# A helical minibinder against a DUF4314 protein

The starting design was a helical minibinder of 94 residues, and it could not be placed with confidence anywhere on its target, a DUF4314 domain-containing protein from a Rhodocyclaceae bacterium. All structures here were generated by modelling, and all effects on binding were predicted from them rather than measured.

Target sequence: MTDRAVDTRGHAVAVGDRIRILDITPDPDMDEDELEMVRFMIGSECEVDRIDEGGLVWVSMWWSCGDGTATSCAGLSSGQFERV

Starting binder sequence: SMVEEAIERMREYLESLKEKGRIDERFAKILLGILDELEKEESISERGARFIYLATKQPLKRYIKENGKKGLSEEDKKEILDMLKEVLERLVNQ

Predicted starting complex, target first:
Amino acid sequence: MTDRAVDTRGHAVAVGDRIRILDITPDPDMDEDELEMVRFMIGSECEVDRIDEGGLVWVSMWWSCGDGTATSCAGLSSGQFERV
Amino acid sequence: SMVEEAIERMREYLESLKEKGRIDERFAKILLGILDELEKEESISERGARFIYLATKQPLKRYIKENGKKGLSEEDKKEILDMLKEVLERLVNQ
């Protein structure tokens, strides 16, 4: 399953590959703060964390801060990212 | 510098919240750690500043939700974010 995902141009991607987010489908229940983060994430370059059983490519953005890490995650379908 | 002054003011506020028990030691360490990393920067991009602001807002919101009114208030959150915004704006313009 980890090598079955393809980007918007049909290029294969695997865990650890770098991609650019082209779009994110917002959850209908998202509040304004969550939507603001979604809008920020579109256009960003990220590393593939995992590919789930449904074929979604999961990415996260993170920032190191002291002992912890702040993260935001998104699940992307083939038309929503491109391999970089 | 004006960035260092803004960071110190925010640090003092966070230490006061910790002393008053409004934030726990672990969460205070996370927030103070953000300031420690920002103190190392000579400048940051507008995009980086926006990410840091948004990435800090989410844990503050979660902390308030999980700890109730005895912990961090919405007003404390607003003040923290206002101070952070000032630090970030100064770093962008530095």

Each candidate was made from the template, meaning the best design so far, and was compared with it. All mutations were in the binder.

## Helix 3 and its neighbours

When Ile30Val in helix 2 and Phe51Arg in helix 3 were put into the binder, predicted affinity fell. One mutation shortened a hydrophobic side chain, and the other exchanged an aromatic ring for a positive charge. Neither template nor candidate had a reliable placement, so no contact could explain the loss.

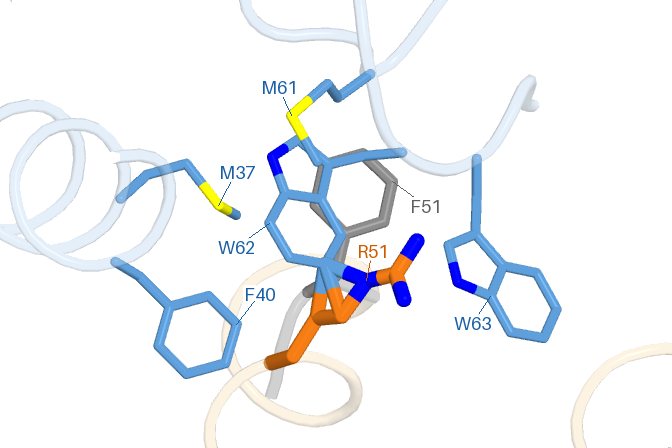
Phe51Arg is shown with the old side chain in gray, the new one in orange, and target Met37, Phe40, Met61, Trp62 and Trp63 in blue. Each close-up shows one of several predicted models, with close polar atoms joined by dashes; the text follows the consensus of the predictions, so the two can differ.

The computed affinity of the Glu37Val, Lys57Arg and Lys61Leu variant decreased. Two charged side chains became hydrophobic, while binder position 57 stayed positive. The binding mode remained uncertain, and the three effects could not be separated.

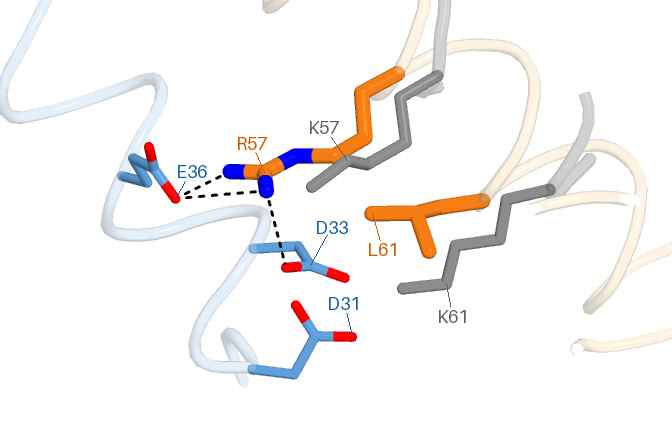
Lys57Arg and Lys61Leu are shown with target Asp31, Asp33 and Glu36.

Phe51Ile, Lys57Ser and Gln58Tyr were modelled together, and they appeared to impair binding. Helix 3 lost a ring at one position, gained one at another and gave up a positive charge. Without a dependable arrangement of the chains, the cause stayed unknown.

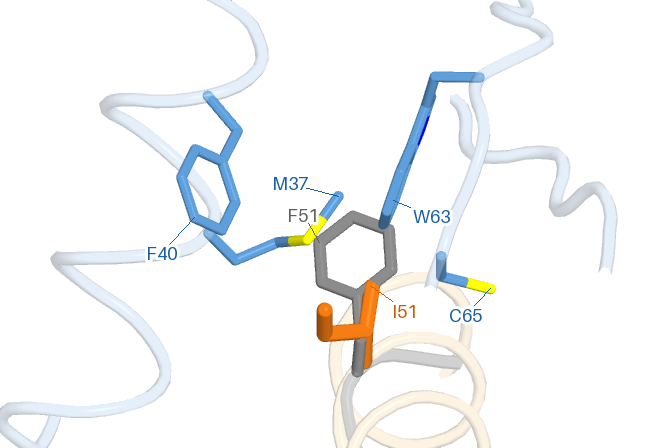
Phe51Ile is shown with target Met37, Phe40, Trp63 and Cys65, with the old binder laid onto the new pose.

For Arg50Met, Phe51Leu and Ala55Val, the predicted effect on binding was roughly neutral. This more hydrophobic version of helix 3 still found no well-defined seat on the target, and the starting design remained the template.

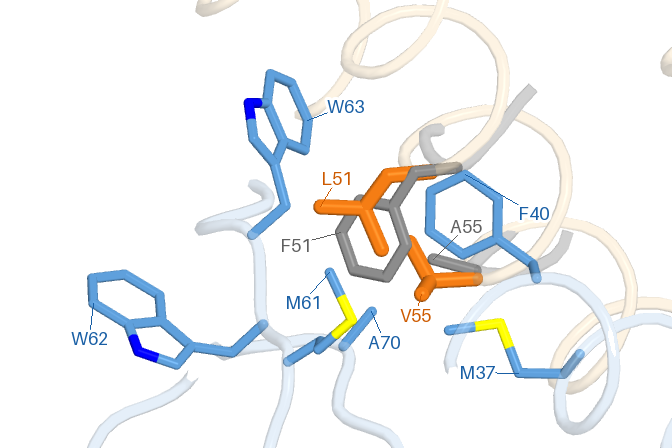
Phe51Leu and Ala55Val are shown with target Met37, Phe40, Met61, Trp62, Trp63 and Ala70.

When Gln58Met was introduced alone, predicted affinity held about level. Replacing a polar amide with a nonpolar side chain of similar length left the placement unresolved, and the mutation was not kept.

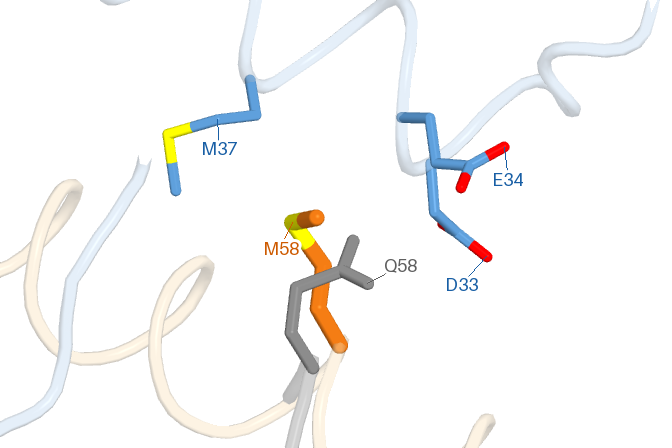
Gln58Met is shown with target Asp33, Glu34 and Met37.

The Phe51Leu variant's predicted affinity decreased. There were no trustworthy contacts to interpret, but leucine is also hydrophobic, so the result suggested that the ring's size or shape mattered. In the earlier neutral candidate, Arg50Met or Ala55Val may have offset this cost.

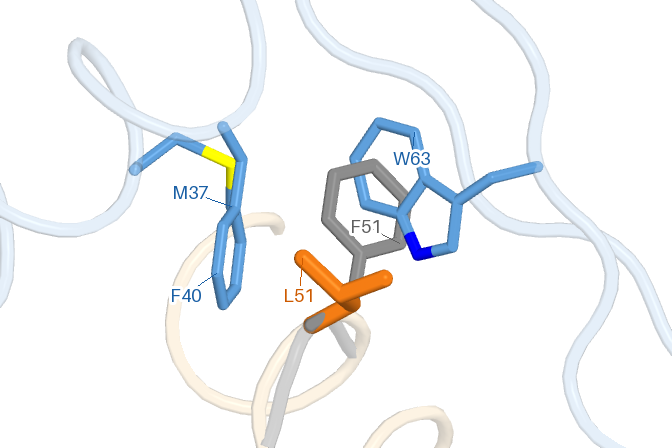
Phe51Leu is shown with target Met37, Phe40 and Trp63, with the old binder superimposed on the new pose.

Arg50Thr and Ala55Thr were modelled as a pair, and they appeared to enhance binding. The previously unplaced binder now took a defined position. Its Thr50 lay against target Phe40, while its Thr55 formed a hydrogen bond to target Trp63 and rested against target Ala70. Threonine offers a methyl group and a hydroxyl in little space, which plausibly suited a largely nonpolar surface with a hydrogen-bonding partner. Neither mutation was tested alone, and both passed into the new template.

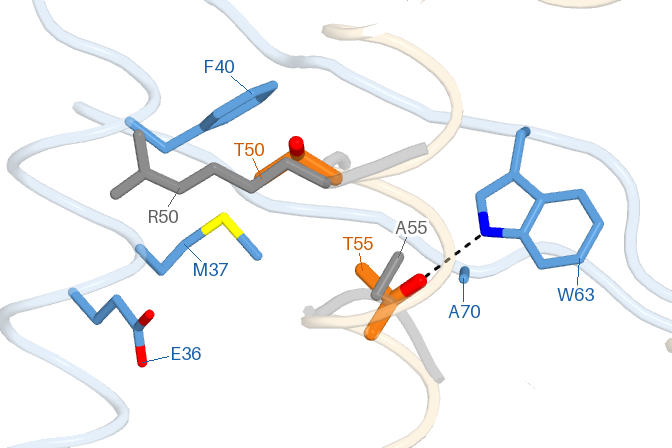
Arg50Thr and Ala55Thr are shown with target Glu36, Met37, Phe40, Trp63 and Ala70.

When Gly48Gln and Gln58Leu were added to this template, predicted affinity fell. Binder position 48 had no persistent target contact before or after. Gln58 had only grazed target Asp33 and Glu34, whereas Leu58 settled against target Asp33 and Met37. Elsewhere, however, binder Thr55 lost its hydrogen bond to target Trp63, and binder Lys57 lost its salt bridge to target Glu36. Those losses may have outweighed the added packing, although either mutation could have caused them.

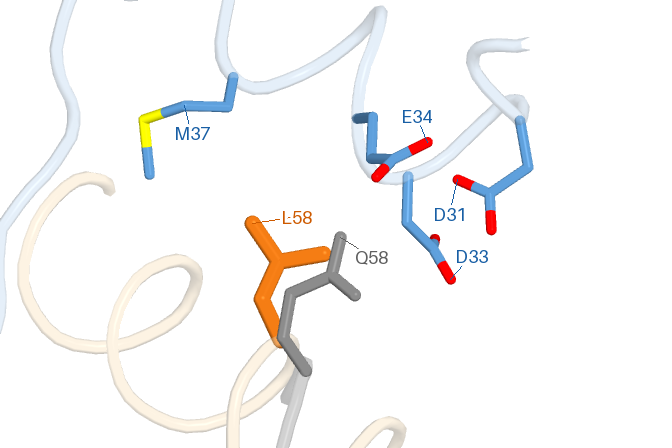
Gln58Leu is shown with target Asp31, Asp33, Glu34 and Met37.

## The target's aromatic and methionine patch

The computed affinity of the Glu37Gln and Phe51Leu variant decreased sharply. In the template, binder Glu37 lay against target Cys65 and Gly66, and binder Phe51 nestled among target Met37, Phe40, Met61, Trp62 and Trp63. The candidate could no longer be placed reliably. Aromatic rings and pliable methionines make good partners for a phenyl ring, so Phe51Leu was a likely contributor, in line with its earlier solo result.

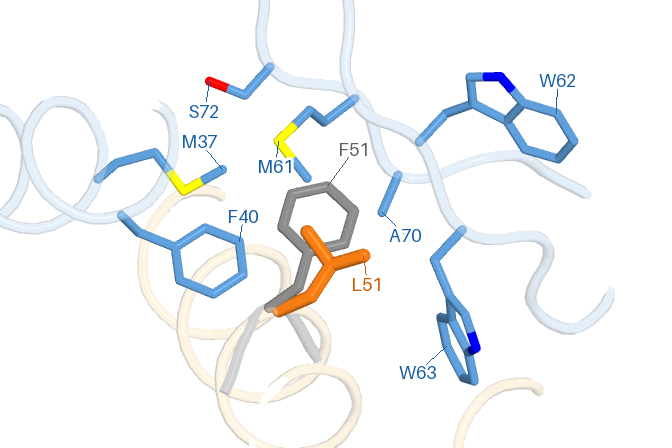
Phe51Leu is shown with target Met37, Phe40, Met61, Trp62, Trp63, Ala70 and Ser72.

Phe51Val was modelled alone, and it appeared to impair binding severely. This single change was enough to erase the defined binding mode. Valine is short and branches close to the backbone, so it probably could not span the patch that the ring had covered.

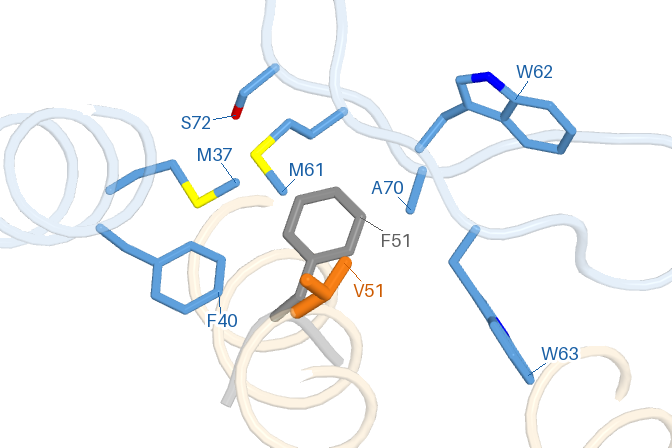
Phe51Val is shown with target Met37, Phe40, Met61, Trp62, Trp63, Ala70 and Ser72.

For Ile34Val and Glu37Leu, both in helix 2, the predicted effect was unfavorable for binding. Binder position 34 still met target Trp63, though with a smaller side chain. Binder position 37 left target Cys65 and Gly66 and also leaned on Trp63. The new contact may have been poor compensation for leaving that loop, or valine may have fitted less closely.

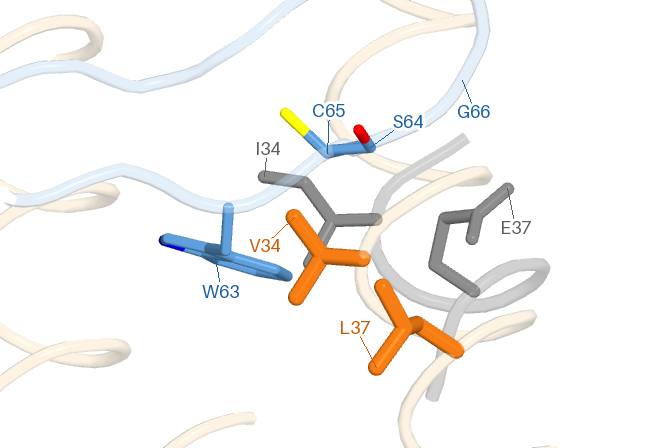
Ile34Val and Glu37Leu are shown with target Trp63, Ser64, Cys65 and Gly66.

When Phe51Trp, Leu54Ile and Gln58Arg were put into the binder, predicted affinity fell steeply. In the template, Leu54 had lain against target Glu36, Met37 and Phe40, a helical turn from Phe51, while Gln58 made only glancing contact. The candidate had no dependable placement. A larger ring and a differently branched neighbour may have disturbed the fit, but a contribution from the arginine could not be excluded.

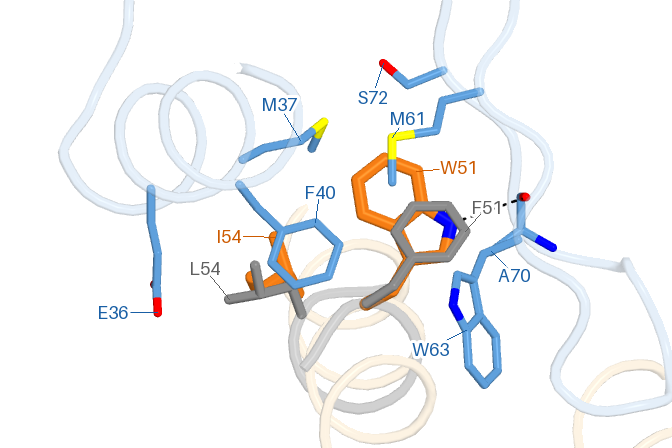
Phe51Trp and Leu54Ile are shown with target Glu36, Met37, Phe40, Met61, Trp63, Ala70 and Ser72.

## The strands around target Trp63 and Ala70

The Pro59Met variant's predicted affinity increased. Proline had made no lasting contact with the target, whereas methionine reached target Ala70, and binder Phe51 gained a contact with target Ser72. Proline also lacks the backbone NH needed for regular helical hydrogen bonding, so the benefit could have come from a steadier helix 3 as well as from packing. This candidate became the template.

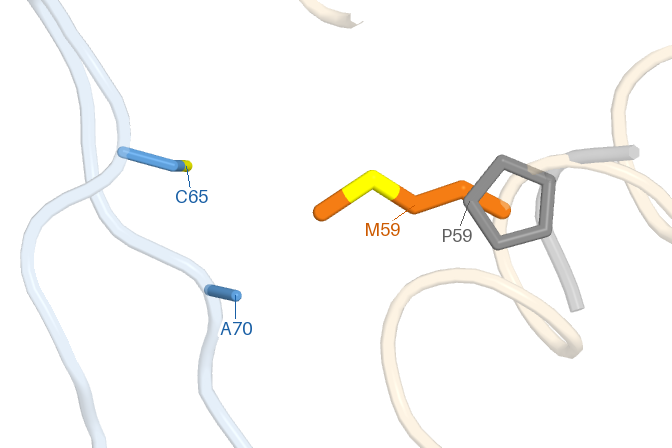
Pro59Met is shown with target Cys65 and Ala70.

Ile34His was modelled next, and it appeared to impair binding greatly. Histidine kept isoleucine's contact with target Trp63 and added target Cys65, and binder Leu38 also came against Trp63. Yet binder Thr55 lost its hydrogen bond to that tryptophan, binder Glu37 parted from target Gly66, and binder Phe51 from target Ser72. A polar ring in place of an aliphatic side chain seemed to rearrange the surrounding interface at a cost that the new contacts did not repay.

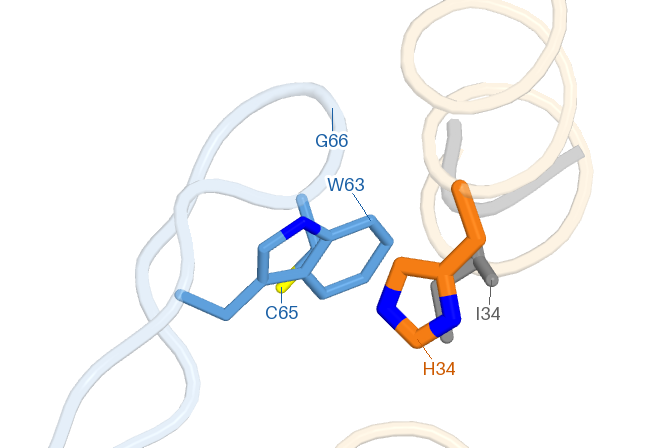
Ile34His is shown with target Trp63, Cys65 and Gly66.

## The acidic margins of the site

For Leu35Val, Gln58Leu and Gly71Val, the predicted effect was favorable for binding, and all three entered the template. Binder positions 35, in helix 2, and 71, in a loop, had no consistent target contact in either form. Gln58 had only brushed target Asp33, Glu34 and Met37, while Leu58 sat firmly against them, presumably using the methionine and the carbon portions of the acidic side chains. Leucine could not take sole credit, however. The same mutation had fared worse alongside Gly48Gln on a template that still held Pro59, so its value may have depended on context, or the valines may have helped indirectly.

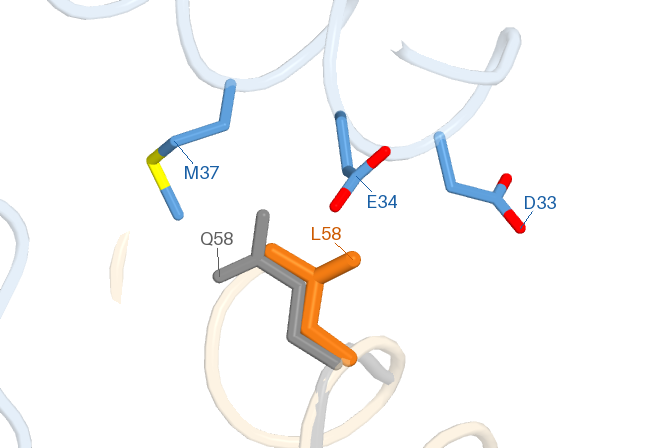
Gln58Leu is shown with target Asp33, Glu34 and Met37.

When Lys29Arg and Thr50Ala were introduced, predicted affinity fell markedly. Arginine preserved lysine's salt bridge to target Asp67, and alanine, like threonine, touched target Phe40. The contacts therefore did not explain the loss. Alanine may have covered less of the ring, or arginine may have imposed a poorer geometry, and neither was kept.

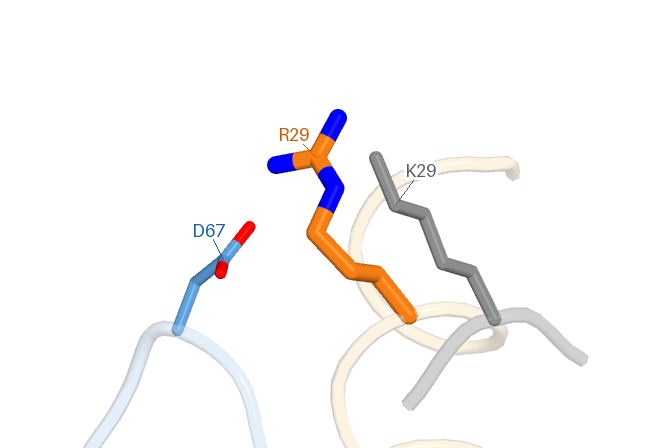
Lys29Arg is shown with target Asp67.

## The assembled interface

The best design overall carried Leu35Val, Arg50Thr, Ala55Thr, Gln58Leu, Pro59Met and Gly71Val. It was predicted to bind far better than the starting design, and its interface was modelled with confidence.

Final binder sequence: SMVEEAIERMREYLESLKEKGRIDERFAKILLGIVDELEKEESISERGATFIYLTTKLMLKRYIKENGKKVLSEEDKKEILDMLKEVLERLVNQ

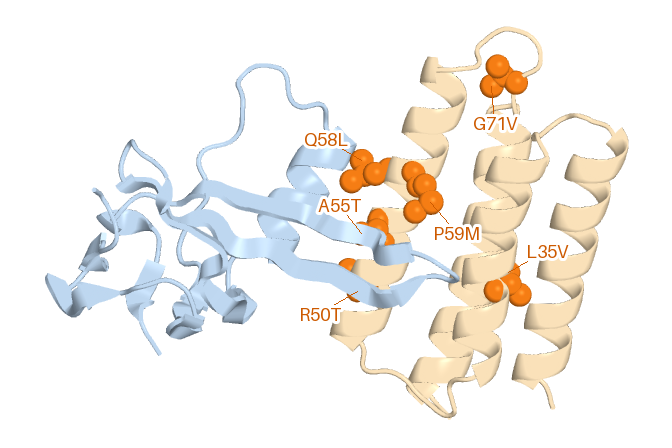
The whole final complex is shown with the target in pale blue, the binder in pale orange, and side chains that differ from the start as orange spheres.

Against this target, the predictions favored a helix with a hydrophobic centre and charged ends. Binder Phe51 occupied the aromatic and methionine patch, supported by Leu54 against target Met37 and Phe40, and by Ile52 and, from helix 2, Ile34 against target Trp63. Compact threonines at binder positions 50 and 55 were favored as a pair, supplying packing and a hydrogen bond to Trp63. Methionine was preferred to proline at binder position 59, although it was not among the final interface contacts, and leucine at 58 was favored only in its final combination.

Around this centre, the favored design met the target's acidic residues with lysines: binder Lys29 with Asp67, Lys57 with Asp33 and Glu36, and Lys61 with Asp31 and Asp33. Binder Arg47 formed hydrogen bonds to target Ser44 and the backbone of target Phe40, and binder Glu37 lay along target Cys65 and Gly66. None of these charged positions was tested in isolation.

The predictions argued most clearly against replacing binder Phe51 with a smaller aliphatic residue or binder Ile34 with histidine. They also disfavored every candidate that replaced binder Glu37, and those that gained packing while giving up the hydrogen bond between binder Thr55 and target Trp63.